User: What surface of tRNA pseudouridine synthase A from Cytophagales does this minibinder cover?

Target: MRYFLDISYNGTNYHGWQIQPNAHTVQAEIQSALSKMLRAETAIVGSGRTDTGVHAKKQVAHFDVVQSWEPSQLTYKLNAILPNDVVINKVHLVKDDAHARFDAVERGYEYFLRMERSPFGLQESLYVPYKLDVELMNQAASKLIGKQDFESFSRVKTEVNNFICDLRKAEFIWRGDLLVFEVKADRFLRGMIRALVGTLIDVGRGKLTPEDFVNIINAKDRKAAGKAAAPHGLFLTQVDYPEDIYLDFGEGKR

Starting binder: ESAETRRLKAQIAAVKREIGAAKRRVKAVGDDDAEGLLFELFDLYKELRRLRRQLKAAEARDA

The two are predicted to dock like this:
């Protein structure tokens, strides 16, 4: 049987999502808790990696188990074991071939900029000690929409020859004293959003025009883009799947 | 069964074989070294979803 986990985490004390040697990771915490609860080594597969210090309001992972489990019972038991900075929001029974990474049809992120100095929310926003022209930033960000090659914003130096992402939303909005970059796509490249934010900050500072930003996109060269923004302002907020992957558990004798 | 439905079923089977092959290559190389293969898998799953939608519509027309 296959389940999806809907997961929230504060990334501050973690070396990202992905298991790696000699590092405390979110994936490892969840795998450990799940393996203890199921009394069997149980791997999970996430919808995507988040860097060291990056947060998630909604990360999704799948796992396989031989026995049938009631989803709300799994949620309760996992949360009883997990540390306070990792929370299982919901468990779904899904089709046995549903894939948390490859069946995702849309991902959304939010990047939080704090425009006023504050002793609060220090690990969940980036303080910007200078004025930003948000109207220019949004003019530049509007050029991101659509199916395009985003190589200029990828930290990849591999054999990858396909950098096409379909961006569906990219805008800065005010939420009280926070300036929030909202971005949605079918997929994102490694380090892409932090590179976008860093470069759009350079637009907001007047270092780059919106036309310069378009030229950076077209350069297809990471060296043309700005310095990546800090990880602690970034949240994974949305991972969506086709509705037909979800199975009802326990409704009627299903 | 229409020729369209048979063609779509054959295309789905071919994409499933490509997915299986790509997954075996990812396992052999390791996830950290397989980023291009992971992108290929994303595109293959997208194609599979597209073909499945087309097959459902074709089967409805055949009915």
């Amino acid at each position: 049987m296959r389940y999806f986990l809907d997961i929230s985490y504060n990334g501050t004390n973690y070396h990202g999502w992905q298991i790696q040697p000699n590092a405390h990771t979110v994936q490892a915490e969840i795998q450990s808790a799940l393996s203890k609860m199921l009394r069997a080594e149980t791997a999970i597969v996430g919808s995507g990696r988040t860097d060291t210090g990056v947060h998630a309001k909604k990360q999704v992972a799948h796992f396989d188990v031989v026995q049938s489990w009631e989803p709300s019972q799994l949620t309760y038991k996992l949360n009883a074991i997990l540390p306070n900075d990792v929370v299982i929001n919901k468990v779904h029974l899904v089709k046995d071939d549903a894939h948390a990474r490859f069946d995702a049809v849309e991902r959304g992120y939010e990047y939080f900029l704090r425009m006023e100095r504050s002793p609060f929310g220090l690990q969940e926003s980036l303080y910007v000690p200078y004025k930003l022209d948000v109207e220019l930033m949004n003019q530049a960000a509007s050029k991101l929409i659509g199916k395009q090659d985003f190589e200029s914003f990828s930290r990849v130096k591999t054999e990858v020859n396909n950098f096409i992402c379909d961006l569906r939303k990219a805008e800065f909005i005010w939420r009280g004293d926070l300036l929030v970059f909202e971005v949605k796509a079918d997929r994102f490249l490694r380090g892409m959003i932090r590179a976008l934010v860093g470069t759009l900050i350079d637009v907001g500072r007047g270092k780059l025009t919106p036309e310069d930003f378009v030229n950076i996109i077209n350069a297809k060269d990471r060296k043309a883009a700005g310095k990546a923004a800090a990880p602690h302002g970034l949240f994974l907020t949305q991972v969506d799947y086709p509705e037909d992957i979800y199975l009802d558990f326990g409704e009627g004798k299903r | 069964e229409s020729a369209e439905t048979r063609r779509l079923k054959a295309q789905i089977a071919a994409v499933k074989r490509e997915i299986g092959a790509a997954k075996r290559r990812v396992k052999a190389v390791g996830d950290d070294d397989a980023e291009g293969l992971l992108f290929e898998l994303f595109d293959l799953y997208k194609e599979l979803r597209r073909l499945r939608r087309q097959l459902k519509a074709a089967e409805a027309r055949d009915a």

Reply: Mostly loops. The binder's second helix lies across target H99 to D103, V160 and D186 to L189, while its own loop reaches target R49. Structures and binding effects here are all computed, with nothing measured.

User: What is the verdict on binder mutation E35->L?

Reply: Predicted detrimental. E35 rests against target V160, whereas the mutant cannot be placed reliably. Despite that nonpolar neighbor, the carboxylate may matter.

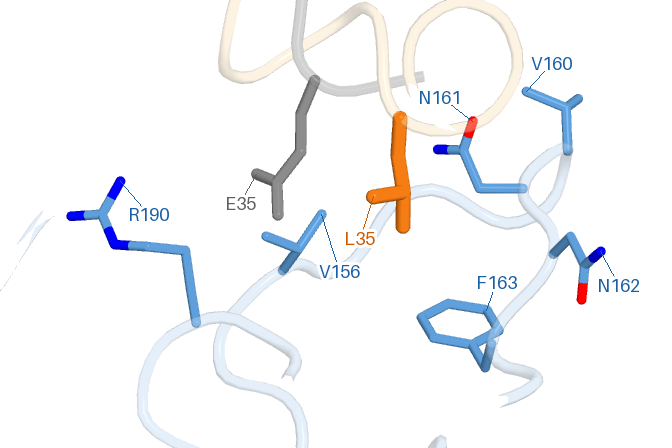
E35->L near target V160 and R190, with the old side chain gray, the new one orange and target residues blue. Here and below, any dashes link polar atoms that lie close in one sampled model; only those that persist from model to model count as bonds in the text.

User: How do E35->W and D43->Y change affinity?

Reply: They are expected to lower it sharply. No dependable binding mode emerges. D43's salt bridge to target R187 and hydrogen bond to N162 are removed along with E35, so neither mutation alone takes the blame.

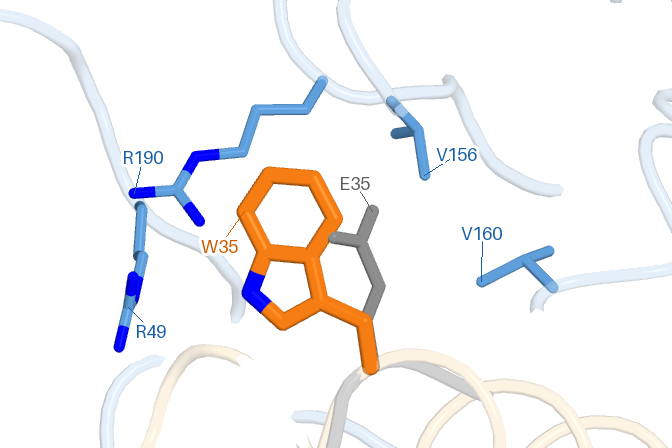
E35->W, laid onto the earlier pose, near target V160 and R190.

User: What does binder R49->V do to binding?

Reply: Modelled binding becomes much weaker, and the placement uncertain. The arginine pairs with target D103 and hydrogen-bonds to the F102 backbone; valine presumably lacks the necessary reach and charge.

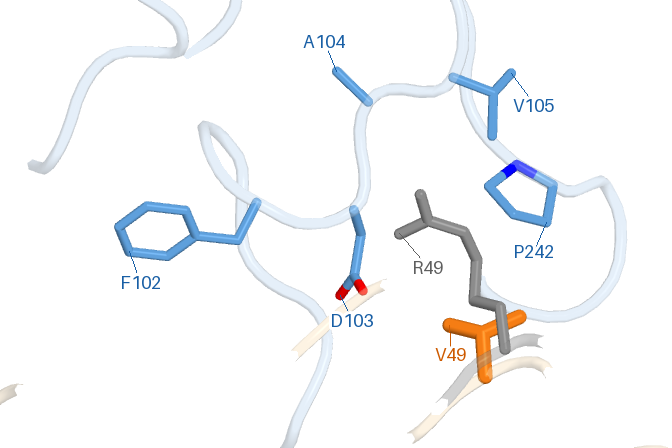
R49->V near target F102 and D103.

User: With E35->Y and F42->E, is the complex more or less stable?

Reply: Less stable, by prediction. Y35 trades target V160 for V156 and R190. E42 replaces packing against target D186 and R187 with salt bridges to R101 and R187, while binder Y45 loses target H99. The new contacts apparently fail to compensate.

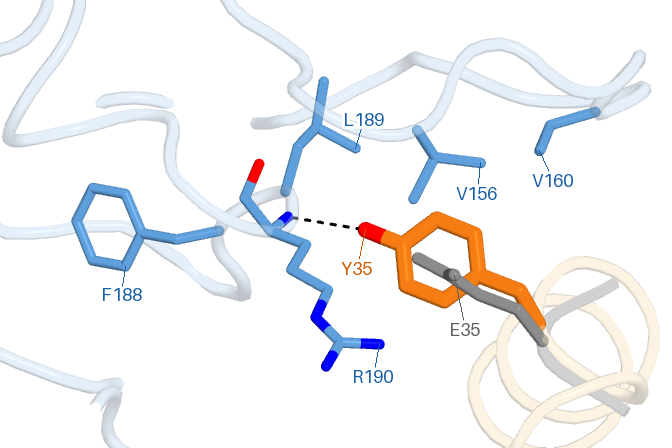
E35->Y near target V156, V160 and R190.

User: Your verdict on D31->W with Y45->I?

Reply: Predicted to be very detrimental, leaving no trustworthy pose. The mutant gives up D31's salt bridge to target R49 and the Y45 ring that lies against target H99, F102 and D103. Either loss could be responsible.

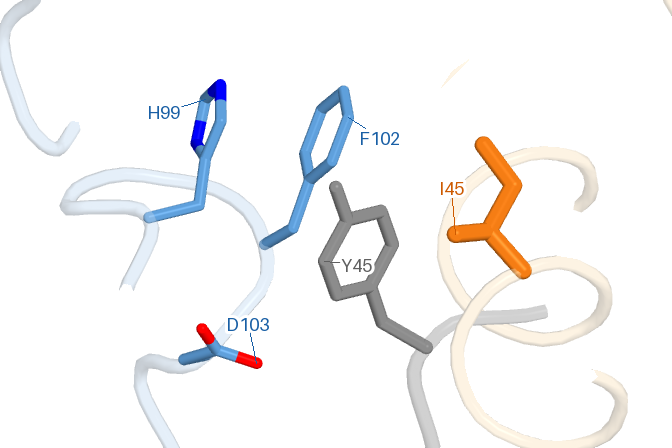
Y45->I near target H99, F102 and D103.

User: How does L38->H affect affinity?

Reply: It raises predicted affinity. Histidine keeps leucine's packing against target R101 and F102 and adds a hydrogen bond to R101, plausibly suiting this partly polar patch. This mutant replaces the start as the incumbent, the design that receives subsequent mutations.

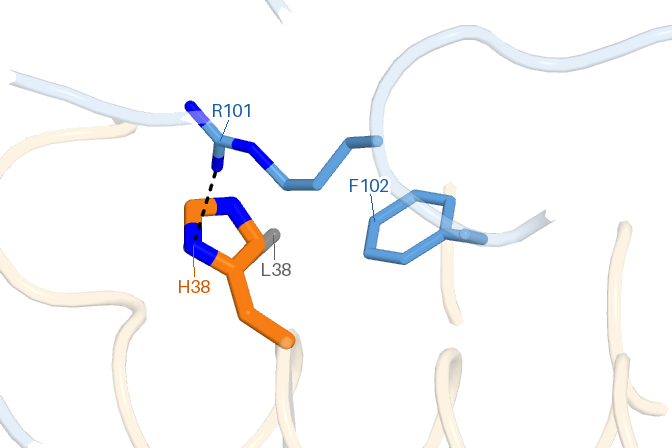
L38->H near target R101 and F102.

User: What consequence do F39->W and L41->V have?

Reply: Computed binding becomes weaker. V41 still touches target F102. W39 keeps target L189 but exchanges V160 and R187 for T158, N162 and F163. The larger ring may fit poorly, though its effect is not isolated.

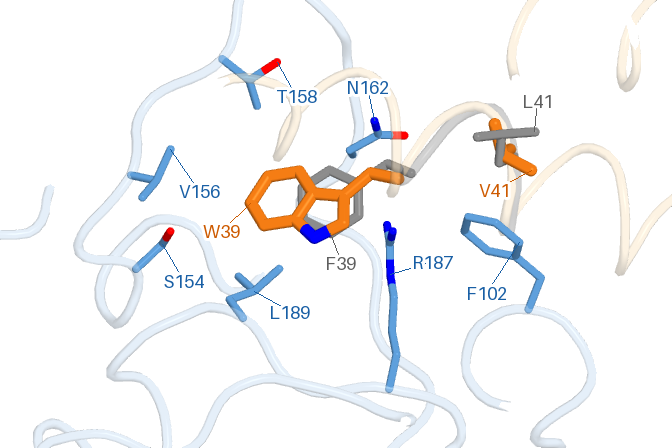
F39->W and L41->V near target F102, T158 and L189.

User: Would F42->Q with R52->E make the complex more or less stable?

Reply: Far more stable in the model, and both enter the incumbent. Q42 replaces ring packing with hydrogen bonds to the target backbone at A104 and D186. Position 52 switches salt bridges from target D97 to K95, and binder R49 picks up D97. Either rearrangement could supply the gain.

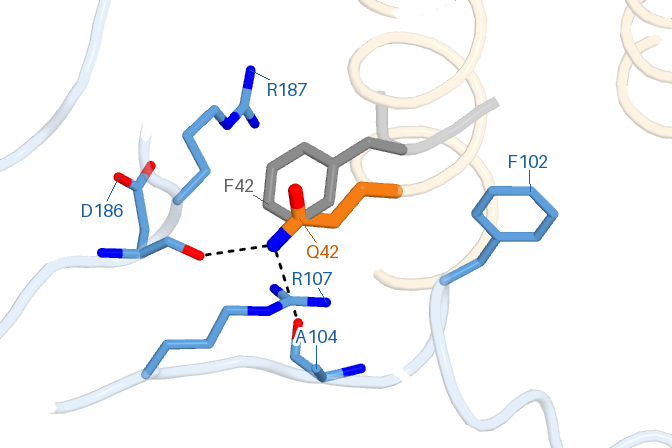
F42->Q near target A104, D186 and R187.

User: What is the verdict on F39->E?

Reply: Strongly detrimental, as predicted, with no reliable docking. F39 sits against target R187 and L189, a spot that seems to need a nonpolar ring even with a positive charge nearby.

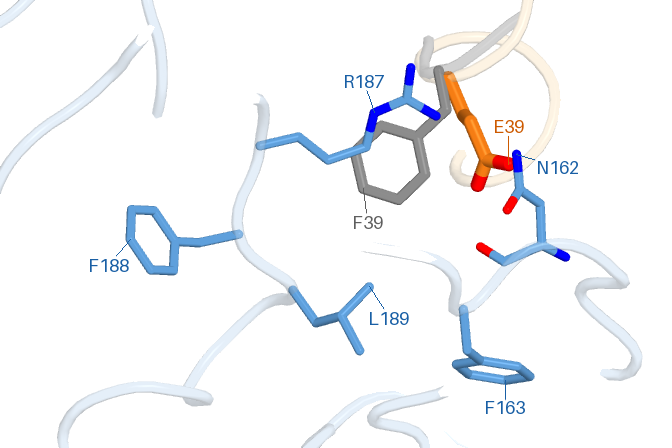
F39->E, laid onto the earlier pose, near target R187 and L189.

User: How does affinity respond to D32->E and D43->N?

Reply: It is expected to fall. E32 keeps the salt bridge to target R49 and adds one to R190, but neutral N43 loses target R187, and binder F39 slips off target L189. Those losses may outweigh the addition.

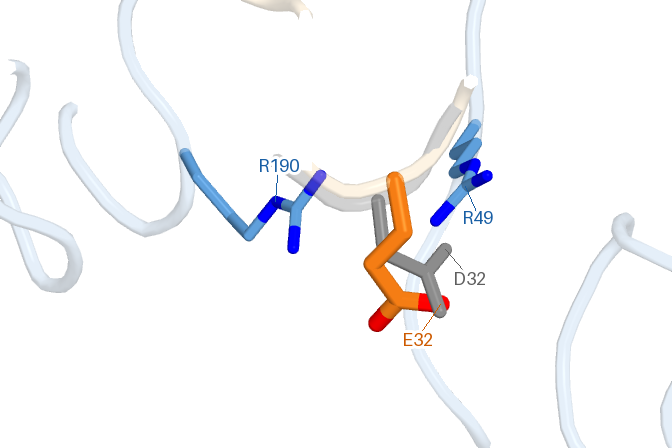
D32->E near target R49 and R190.

User: What happens to binding with binder R49->L?

Reply: Predicted binding becomes much weaker, without a convincing pose. The incumbent's arginine bridges target D97 and D103. Leucine, like valine, can pair with neither, suggesting that charge matters here.

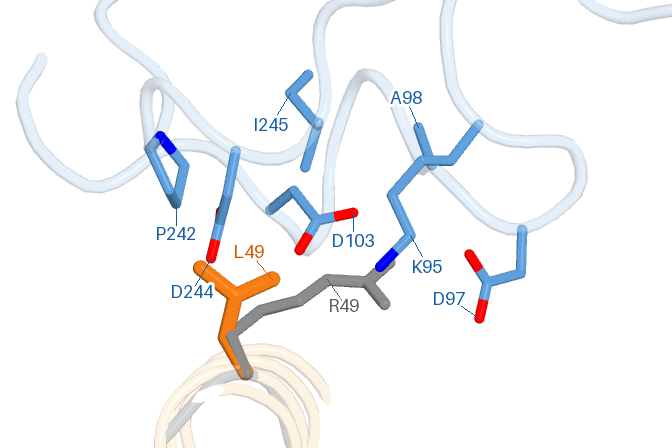
R49->L, laid onto the earlier pose, near target D97 and D103.

User: Is the complex more or less stable with H38->W and D43->W?

Reply: Less stable, as modelled. W38 still lies against target R101 and F102 but lacks histidine's hydrogen bond, and W43 forfeits the bridge to target R187. Binder D31 also loses target R101. Bulk seems a poor substitute for these polar links.

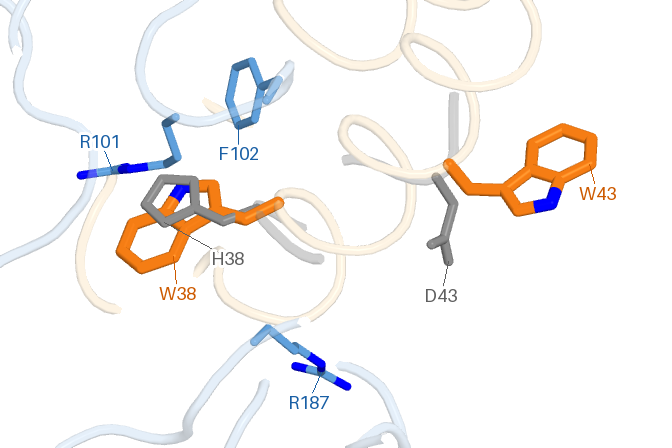
H38->W and D43->W near target R101, F102 and R187.

User: Your verdict on K16->R with Q42->I?

Reply: Predicted beneficial, so the incumbent takes both. R16 reaches from the first helix to pair with target D97, where lysine has no lasting contact. I42 exchanges backbone hydrogen bonds for packing against target F102. Binder D43 loses its salt bridge, but E35 and F39 both gain target V160. The credit cannot be divided.

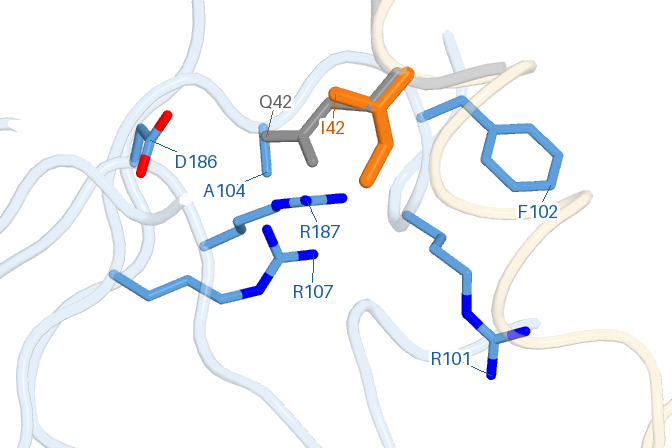
Q42->I near target F102, A104 and D186.

User: How does R53->Y change affinity?

Reply: It greatly lowers computed affinity. R53 forms a salt bridge with target D244, which tyrosine only grazes, so that charge pair appears important.

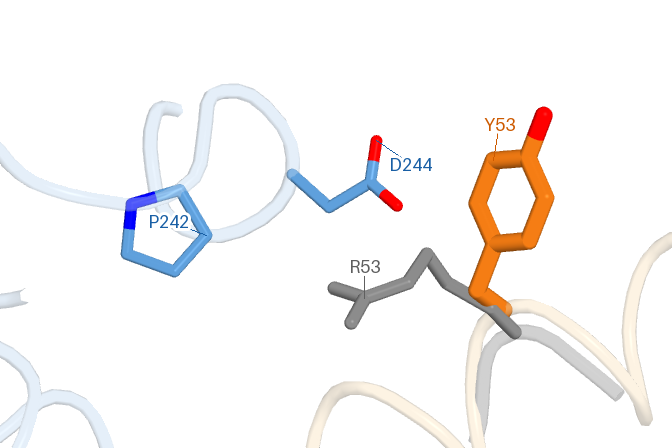
R53->Y near target P242 and D244.

User: What consequence does D33->N have for binding?

Reply: Essentially none is predicted, and the incumbent stays. Either loop residue merely brushes target E159, so the charge probably contributes little.

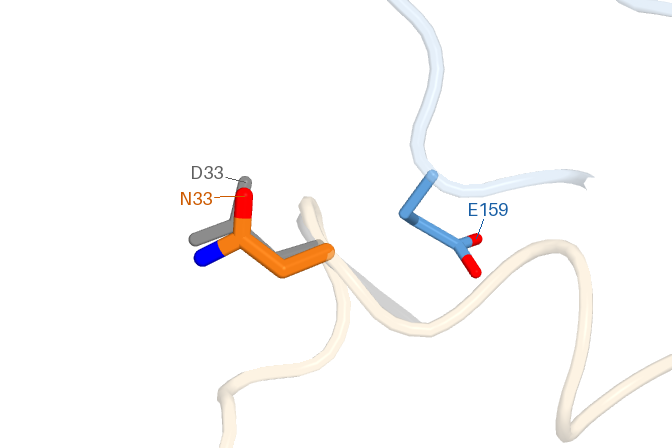
D33->N near target E159.

User: Would E18->Q leave the complex more or less stable?

Reply: About equally stable in the model, so it is not kept. Neither side chain at this first-helix position consistently meets the target.

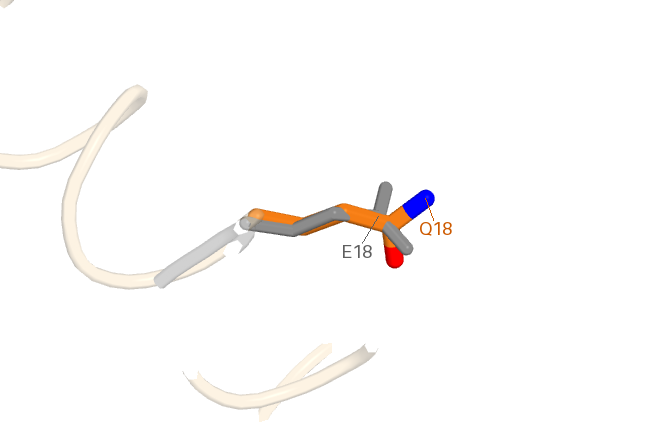
E18->Q, with no target residue close enough to draw.

User: What is the verdict on K23->Y with I42->Q?

Reply: Predicted neutral; the incumbent stands. Y23 retains lysine's contact with target F102 and adds a hydrogen bond to H99. Q42 leaves target F102 for the A104 and D186 backbone. The effects may be small or may cancel.

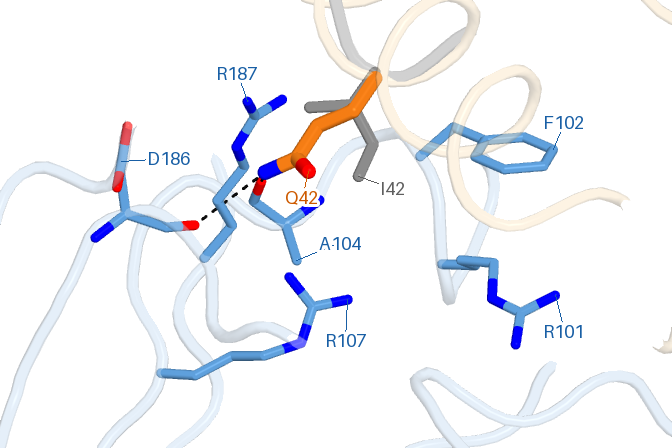
I42->Q near target F102, A104 and D186.

User: How do D33->E and F39->R affect affinity?

Reply: They are expected to lower it. E33 loses a marginal contact with target E159. R39 hydrogen-bonds to the target's I164 backbone, but abandons V160 and L189 and brings positive charge beside R187, which seems the likelier cost.

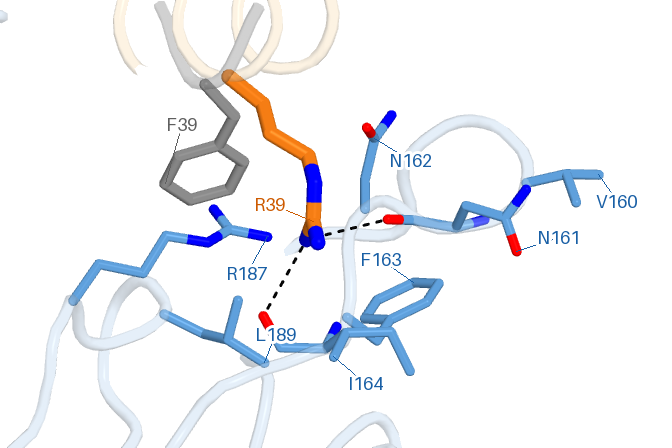
F39->R near target I164, R187 and L189.

User: Which design comes out best, and what does this target want?

Reply: The incumbent carrying K16->R, L38->H, F42->I and R52->E, predicted to bind far better than the start: ESAETRRLKAQIAAVRREIGAAKRRVKAVGDDDAEGLHFELIDLYKELRRLERQLKAAEARDA

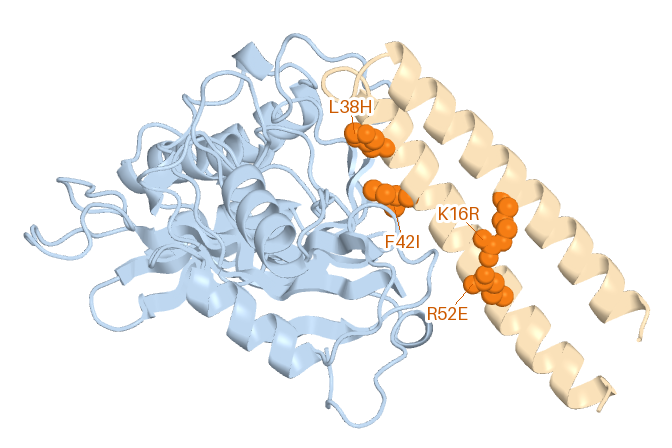
The final complex, target pale blue and binder pale orange, with side chains that differ from the start as orange spheres.

The predictions favor a second helix with a packed center and charged ends. The clearest evidence, from single mutations, supports histidine at binder 38 against target R101 and F102, phenylalanine at 39 against target V160, R187 and L189, and glutamate at 35 beside target T158 and V160. Binder positions 49 and 53 prefer arginine, the first facing target D97 and D103, the second target D244.

Paired mutations give less certain support to binder R16, D31, Y45 and E52, while position 42 accommodates isoleucine or glutamine. The predictions argue against uncharged replacements for binder R49 or R53, a charge at 39, and hydrophobic or aromatic side chains at 35.